Substitutions in a nanobody against a Bacteroidia galectin

The target is a galectin from Bacteroidia, possibly a single domain of it: MVLSFNQNFPEKIINGTKIHTIHQDTTGRWKAGMKIQFATGARTEAYNQFHEAECTGVQDIEIRYTDMRGAVEIYIDGKHLGTWHRFMPPRSVNVADVLRLAVNDGFEGVTEFLNWFQRDFKGKVIHWTDVRY

The starting nanobody, numbered sequentially and not by an antibody scheme, is: EVQLQESGGGLVQAGGSLRLSCAASGSGLRIKMMGWYRQAPGKQREVVAVITSGGSTYYVDSVKGRFTISRDNAKNTVYLQMNSLKPEDTAVYYCNVYVYGSGPSDEWGKGTLVTVSS

Predicted structure:
């Protein structure tokens, strides 16, 4: 199956900086053992497959903006991964786990990650390594 | 194999400063992230500060403005400058290096004790 990416991700996928992707996958089509075809320009004439790997697993992700205090909550497989406070000092723990999620998804940090995921999001983390959250 | 060499811990009076260092070495070492964690007696290990390979920094709220994380990419070394130390900062401080391999993994230092007396 094909995963399509922005032009800034191919090098990061090839060099192992980006080790998973976060995709809506509302019908649950991705499963462990499936072949991933990494592409740019999917569903266009500029289609280009640049890499391939095997899906090693899928985890549920939810990003909740609780924006009364600038807090963003992240859940993996229904469990609280961590909370990022944008405007107020956080009391929540697991800031490091949110950072790992962002860096492993190919972002420099949580700020860049949240600039990409700017609102409530529900979907899947599609893995091609053995890293799990 | 990755080796971590921590230094800079010790006993200091409240209001004082310490600088922690952690040098990472190993064949083919690729580092995604470096950081400092701490564990006080009877508490869970908590993140103190993290720095990404691109230089982005993150701090737990209780140390913001007092602690500064930095790195020397040429030496694969992370530093924690700890100013205005408080008795509440007393803990074992652990270096963490998040390295890439067949998938990313954590490498942990043995820890260095920081004791802040009142």
């Amino acid at each position: 199956m094909v995963l399509s990416f922005n032009q800034n991700f191919p090098e990061k996928i090839i060099n192992g900086t980006k080790i998973h992707t976060i995709h809506q996958d509302t019908t649950g089509r991705w499963k462990a053992g499936m072949k991933i075809q990494f592409a740019t320009g999917a569903r266009t004439e500029a289609y280009n497959q640049f890499h391939e790997a095997e899906c090693t697993g899928v985890q549920d992700i939810e990003i909740r903006y609780t924006d009364m205090r600038g807090a963003v909550e992240i859940y993996i497989d229904g469990k609280h991964l961590g909370t990022w406070h944008r405007f107020m000092p956080p009391r929540s723990v697991n800031v490091a786990d949110v950072l790992r999620l962002a860096v492993n998804d190919g972002f420099e940090g949580v700020t860049e990650f949240l600039n990409w995921f700017q609102r409530d999001f529900k979907g899947k983390v599609i893995h091609w390594t053995d890293v799990r959250y | 194999e990755v080796q971590l060499q921590e230094s800079g811990g010790g006993l200091v009076q409240a209001g004082g400063s310490l600088r922690l260092s952690c040098a990472a070495s190993g064949s083919g070492l690729r580092i995604k992230m470096m950081g400092w964690y701490r564990q006080a007696p009877g508490k869970q290990r908590e993140v103190v500060a993290v720095i990404t390979s691109g230089g982005s920094t993150y701090y737990v709220d209780s140390v913001k403005g007092r602690f500064t994380i930095s790195r020397d990419n040429a030496k694969n070394t992370v530093y924690l400058q700890m100013n205005s130390l408080k008795p509440e900062d007393t803990a074992v401080y652990y270096c963490n290096v998040y390295v890439y391999g067949s998938g990313p993994s954590d490498e942990w230092g043995k820890g260095t004790l920081v004791t802040v007396s009142s």

Nothing here comes from a binding experiment; the structures and outcomes are all computed predictions.

In the presence of Tyr100 to Trp, in the binder's CDR3, predicted binding appears diminished. The tyrosine rests against Gly16 in a target loop. Tryptophan is also aromatic but bulkier, and may fit less well there, though the variant has no reliable pose to confirm that. The starting design remains the parent, the best design so far.

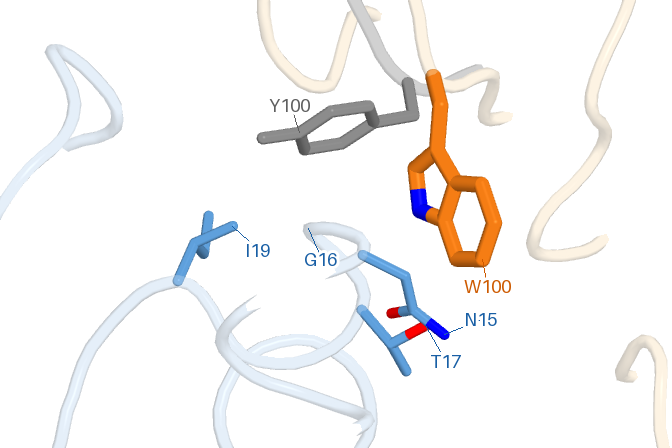
Tyr100 to Trp, with the old side chain gray, the new one orange, and target Asn15, Gly16, Thr17 and Ile19 blue. Dashes in these pictures mark polar contacts in a single prediction; a bond that most other predictions lack is treated as absent in the text.

The model suggests that Tyr100 to Arg leaves affinity far lower than before. A flexible, charged side chain replaces the ring on target Gly16, and the complex becomes uncertain. Arginine may be hard to position in the loop as it stands.

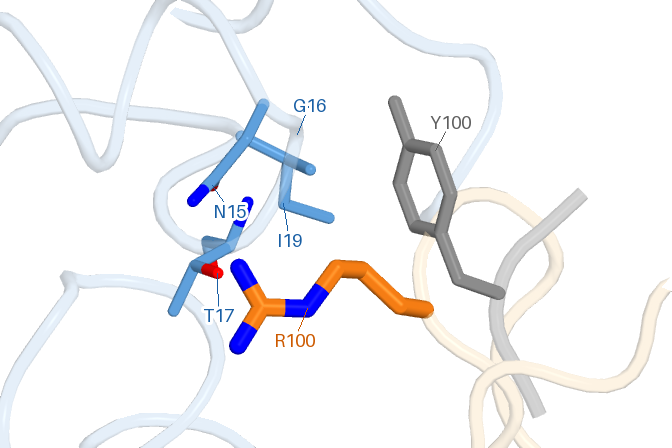
Tyr100 to Arg, overlaid on the parent's pose beside target Asn15, Gly16 and Thr17.

Grafting Pro104 to Glu onto the parent greatly loosens its predicted grip. This CDR3 proline sits against target Ile19 and Val131. Glutamate would put a charge on that nonpolar patch and also free up the backbone, and either could account for the loss.

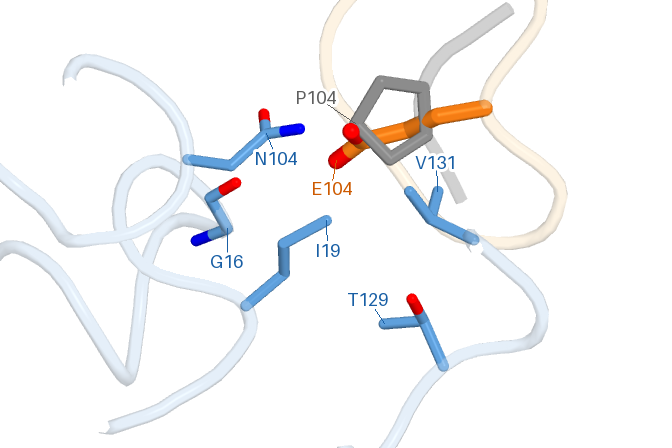
Pro104 to Glu, near target Ile19, Thr129 and Val131.

In silico, the affinity of a variant combining Tyr100 to Arg with Ser105 to Thr declines relative to the parent. Binder Ser105, in CDR3, has no steady partner on the target. The drop is milder than with arginine alone, which the contacts do not explain.

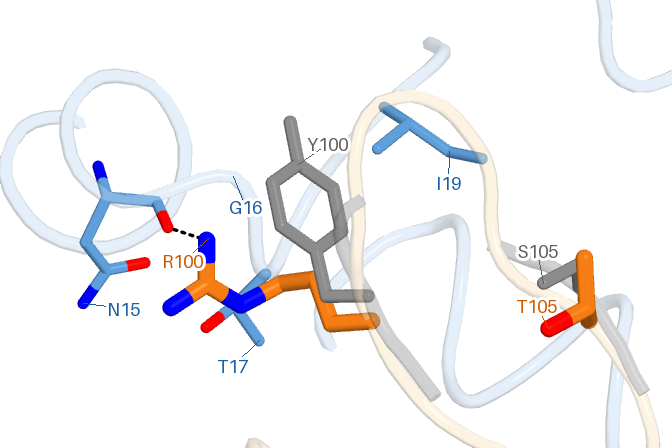
Tyr100 to Arg and Ser105 to Thr, with target Asn15, Gly16 and Thr17.

Swapped into the parent's CDR3, Tyr98 to Glu, Tyr100 to Leu, Ser102 to Pro and Asp106 to Asn severely impair modelled binding. Binder Tyr98 lies against Arg100 and Asn104 on a target helix and hydrogen bonds to the latter, while binder Asp106 forms a salt bridge with target Arg100. Losing both the ring and the bridge looks costly, but no single substitution can be blamed.

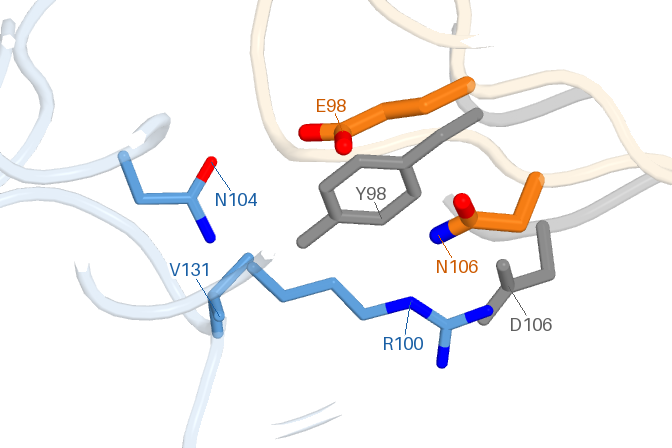
Tyr98 to Glu and Asp106 to Asn, overlaid on the parent's pose near target Arg100 and Asn104.

With Tyr100 to Arg and Ser102 to Thr present, computed binding appears sharply diminished. Binder Ser102 only grazes target Thr129, and adding a methyl group there does not rescue the arginine variant.

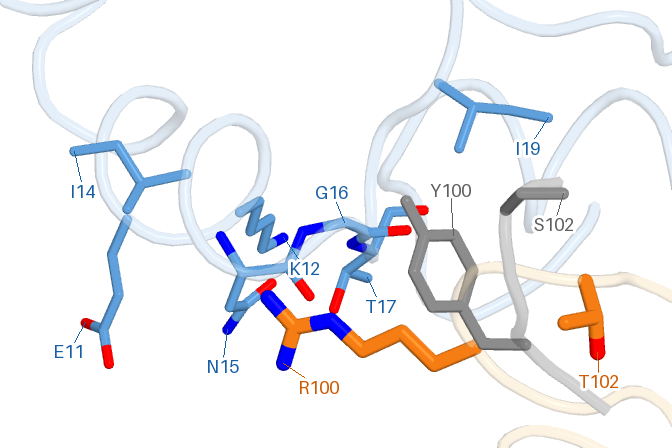
Tyr100 to Arg and Ser102 to Thr, overlaid on the parent's pose near target Ile14 through Thr17.

The model suggests that Gly54 to Asn, in CDR2, together with Asp106 to Ile leaves affinity much lower. Binder Gly54 hardly reaches target Glu108. Isoleucine cannot keep the salt bridge to target Arg100, a plausible cause, although the two substitutions are not tested separately.

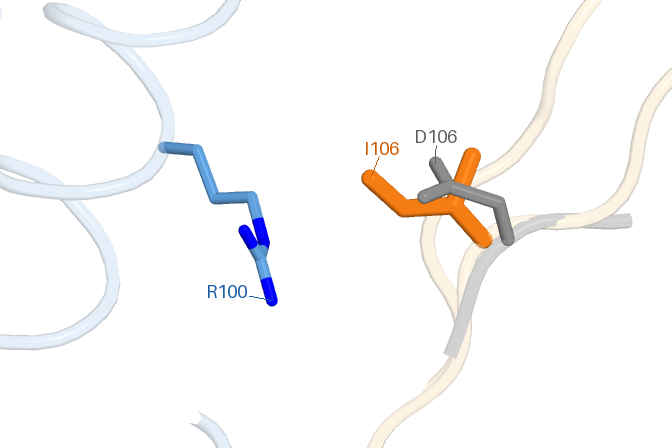
Asp106 to Ile, beside target Arg100.

Grafting Met33 to Leu and Gly103 to Ser onto the parent loosens its modelled grip considerably. Met33, in CDR1, contacts Leu99 and Arg100 on the target helix, and Gly103, in CDR3, brushes target Thr129. Leucine keeps the hydrophobic character and serine may alter the loop's shape, but without a dependable pose the cause stays open.

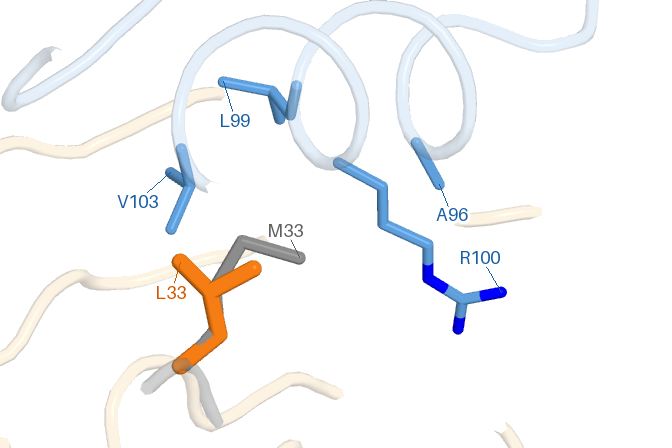
Met33 to Leu, overlaid on the parent's pose among target Ala96, Leu99, Arg100 and Val103.

In silico, a variant with Leu29 to Ile, Ser56 to Val, Tyr100 to Leu and Gly103 to Asn falls far below the parent in affinity. Of these binder residues only Tyr100 makes a firm contact. Leu29 in CDR1 has no steady partner, and Ser56 in CDR2 just skims target Glu108, so the old contacts say little about so large a loss.

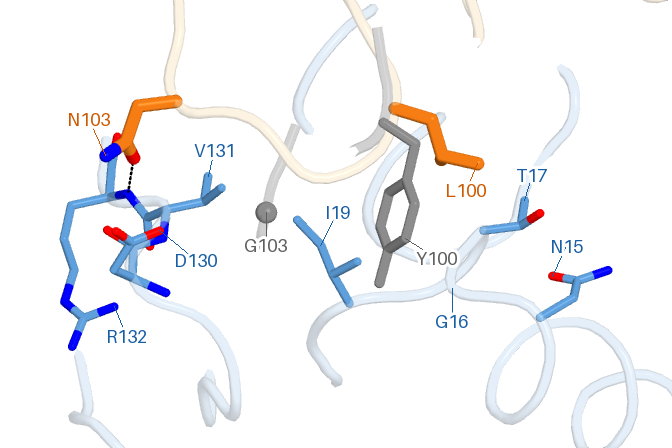
Tyr100 to Leu and Gly103 to Asn, near target Gly16, Thr17, Asp130 and Val131.

Swapped into the parent, Tyr58 to Met and Asp106 to Lys badly impair predicted binding. Tyr58, in CDR2, nestles against target Trp84, Leu99 and Val110 and hydrogen bonds to the Val110 backbone. Methionine lacks the hydroxyl for that bond, and lysine would face target Arg100 with a like charge. Both may contribute.

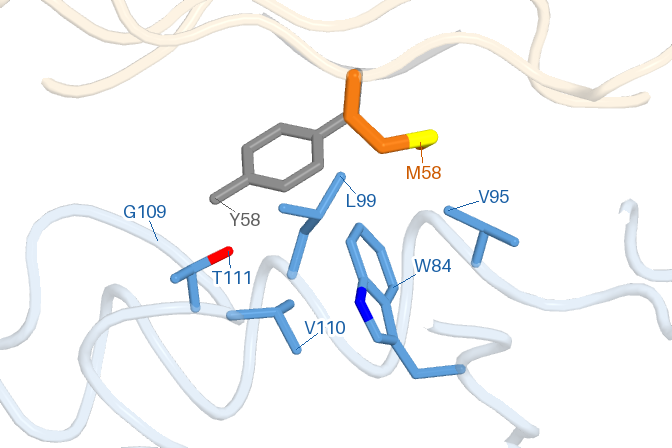
Tyr58 to Met, overlaid on the parent's pose near target Trp84, Leu99 and Val110.

In the presence of Arg30 to Glu, Gly54 to Tyr, Gly55 to Asn and Asp106 to Ile, modelled binding appears greatly diminished. Arg30, in CDR1, donates a hydrogen bond to the backbone of target Asn15, which a glutamate side chain cannot do. The variant also gives up the salt bridge and two flexible CDR2 glycines, so there are several possible causes.

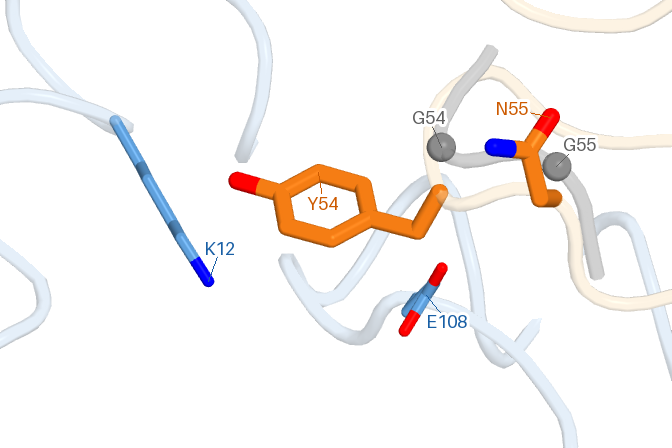
Gly54 to Tyr and Gly55 to Asn, overlaid on the parent's pose with target Lys12 and Glu108.

The model suggests that Arg30 to Thr, Ser56 to Arg, Tyr58 to Asn and Ser102 to Thr leave affinity far lower than before. Binder Arg56 could in principle pair with target Glu108, but no trustworthy pose emerges. The shorter side chains at binder positions 30 and 58 may fall short of their former partners.

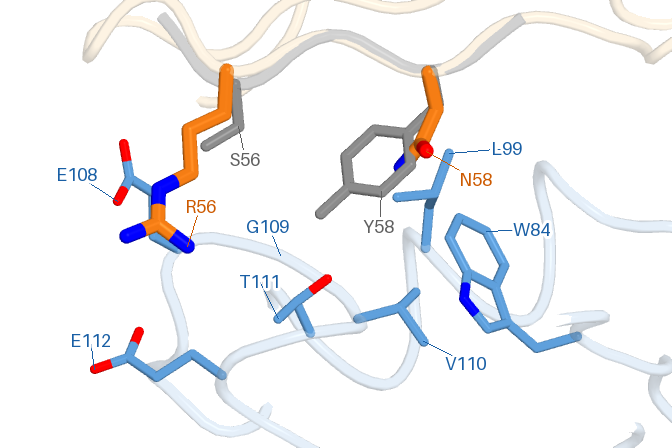
Tyr58 to Asn and Ser56 to Arg, overlaid on the parent's pose near target Trp84, Leu99 and Glu108.

In silico, the variant carrying Leu29 to Ile, Gly54 to Ala, Tyr100 to Glu and Ser105 to Thr declines steeply in affinity. The only firm contact at stake is the ring on target Gly16, where a carboxylate may be a poor replacement, though that effect is not isolated. The parent is still the starting design.

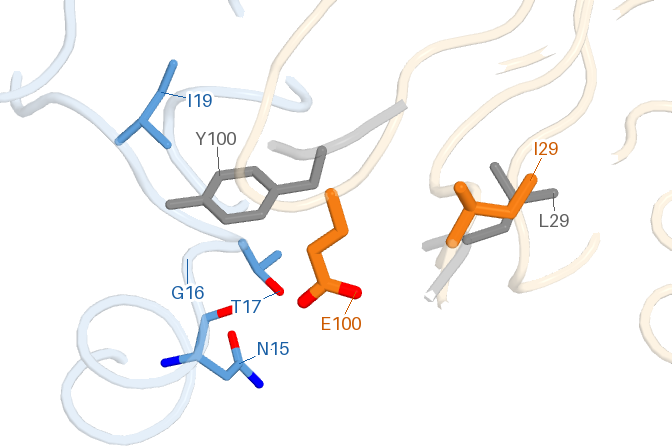
Tyr100 to Glu and Leu29 to Ile, overlaid on the parent's pose with target Asn15, Gly16 and Thr17.

Swapped into the parent, Tyr100 to Arg and Gly103 to Pro strongly boost predicted binding. Where tyrosine met only target Gly16, binder Arg100 lies along Asn15 and Gly16 and hydrogen bonds to Thr17. Binder Lys32 also gains packing against target Asn104. Since arginine alone does badly, the proline makes the difference, yet it only grazes target Thr129 and Val131. It probably stiffens CDR3 in a shape that suits the target. Both substitutions carry forward into the new parent.

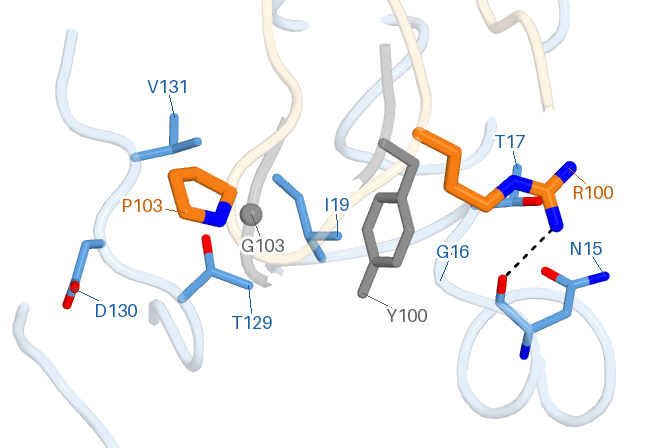
Tyr100 to Arg and Gly103 to Pro, with target Asn15, Gly16, Thr17, Thr129 and Val131.

With Tyr58 to Asp and the reversion of binder Arg100 to Tyr, computed binding appears essentially unaffected. Asp58 keeps contact with target Trp84 and Val95 but loses Leu99. The restored Tyr100 touches target Gly16 and Thr17 and hydrogen bonds to Thr17, while binder Lys32 trades packing on target Val103 and Asn104 for a hydrogen bond to the Gly16 backbone. The substitutions could offset each other, but either residue at binder position 100 seems workable alongside Pro103. Neither substitution is kept.

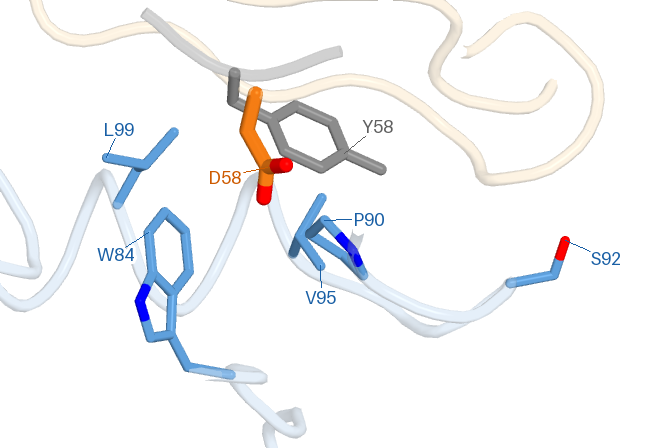
Tyr58 to Asp, near target Trp84, Val95 and Leu99.

The model suggests that Met33 to Leu on its own leaves affinity higher than before. Leucine keeps the contact with target Leu99 and exchanges target Arg100 for Val103, so its branched side chain plausibly fits the helix's nonpolar face better. Binder Tyr58 picks up packing on target Val110, although Lys32 loses its packing on target Asn104 and Thr52 its hydrogen bond to the target Glu108 backbone. The earlier loss with Leu33 may therefore reflect Ser103 or the different CDR3 around it. This variant becomes the parent.

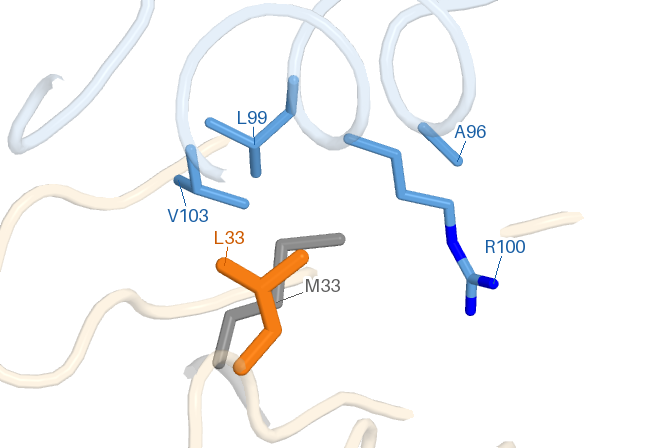
Met33 to Leu, among target Ala96, Leu99, Arg100 and Val103.

Grafting Leu29 to Ile, Tyr58 to Ile, Ser102 to Thr and Ser105 to Thr onto the parent improves its predicted grip. Ile58 gives up target Val110 and its hydrogen bond, keeps Trp84, Val95 and Leu99, and adds Ala96, a natural setting for an aliphatic side chain. Thr102 settles against target Thr129, which serine only brushed. Binder Ile29 and Thr105 make no steady contact, and binder Asp61 leaves target Pro90. The credit cannot be divided, and all four substitutions are kept.

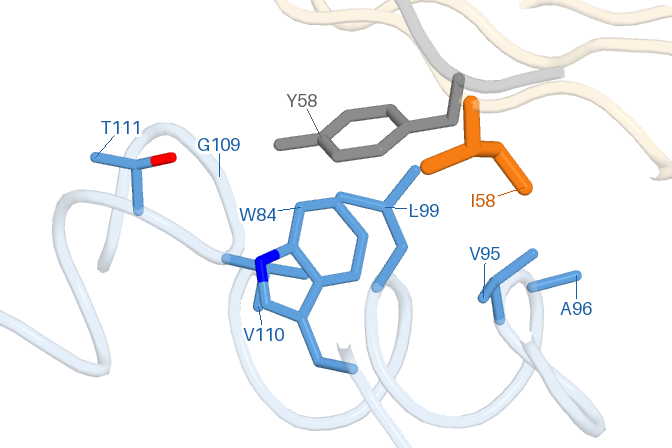
Tyr58 to Ile, with target Trp84, Val95, Ala96, Leu99 and Val110.

That variant is the best overall, with a confidently modelled interface and predicted binding far better than at the start. It carries Ile29, Leu33, Ile58, Arg100, Thr102, Pro103 and Thr105: EVQLQESGGGLVQAGGSLRLSCAASGSGIRIKLMGWYRQAPGKQREVVAVITSGGSTIYVDSVKGRFTISRDNAKNTVYLQMNSLKPEDTAVYYCNVYVRGTPPTDEWGKGTLVTVSS

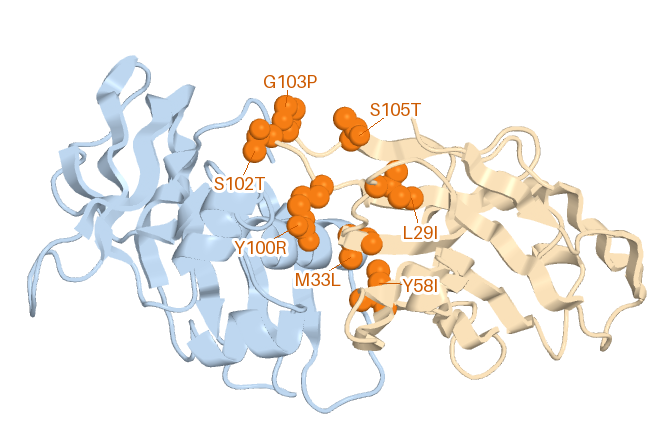
The whole final complex, with the target pale blue, the binder pale orange, and side chains that differ from the start as orange spheres.

Against this galectin, the predictions favor a hydrophobic center: binder Leu33, Val47, Val50 and Ile58 covering target Trp84, Val95, Ala96, Leu99 and Val103. Position 58 need not be aromatic. Around that center they favor matched polar groups. Binder Asp106, Asn96 and Tyr98 meet target Arg100 with a negative charge, a hydrogen bond and a ring, binder Lys32 and Tyr98 hydrogen bond to target Asn104, and the small CDR2 residues Thr52, Gly54 and Ser56 hydrogen bond to target Glu108.

In CDR3, the predictions favor proline at 103, probably for loop shape, and at 104, against target Ile19 and Val131. With those in place, binder position 100 suits an arginine or tyrosine that hydrogen bonds to target Thr17. They argue against glutamate at 104 and against replacing Tyr100 without Pro103. Asp106 also looks best left alone, since every variant lacking it fares far worse in the model, though always with other substitutions alongside.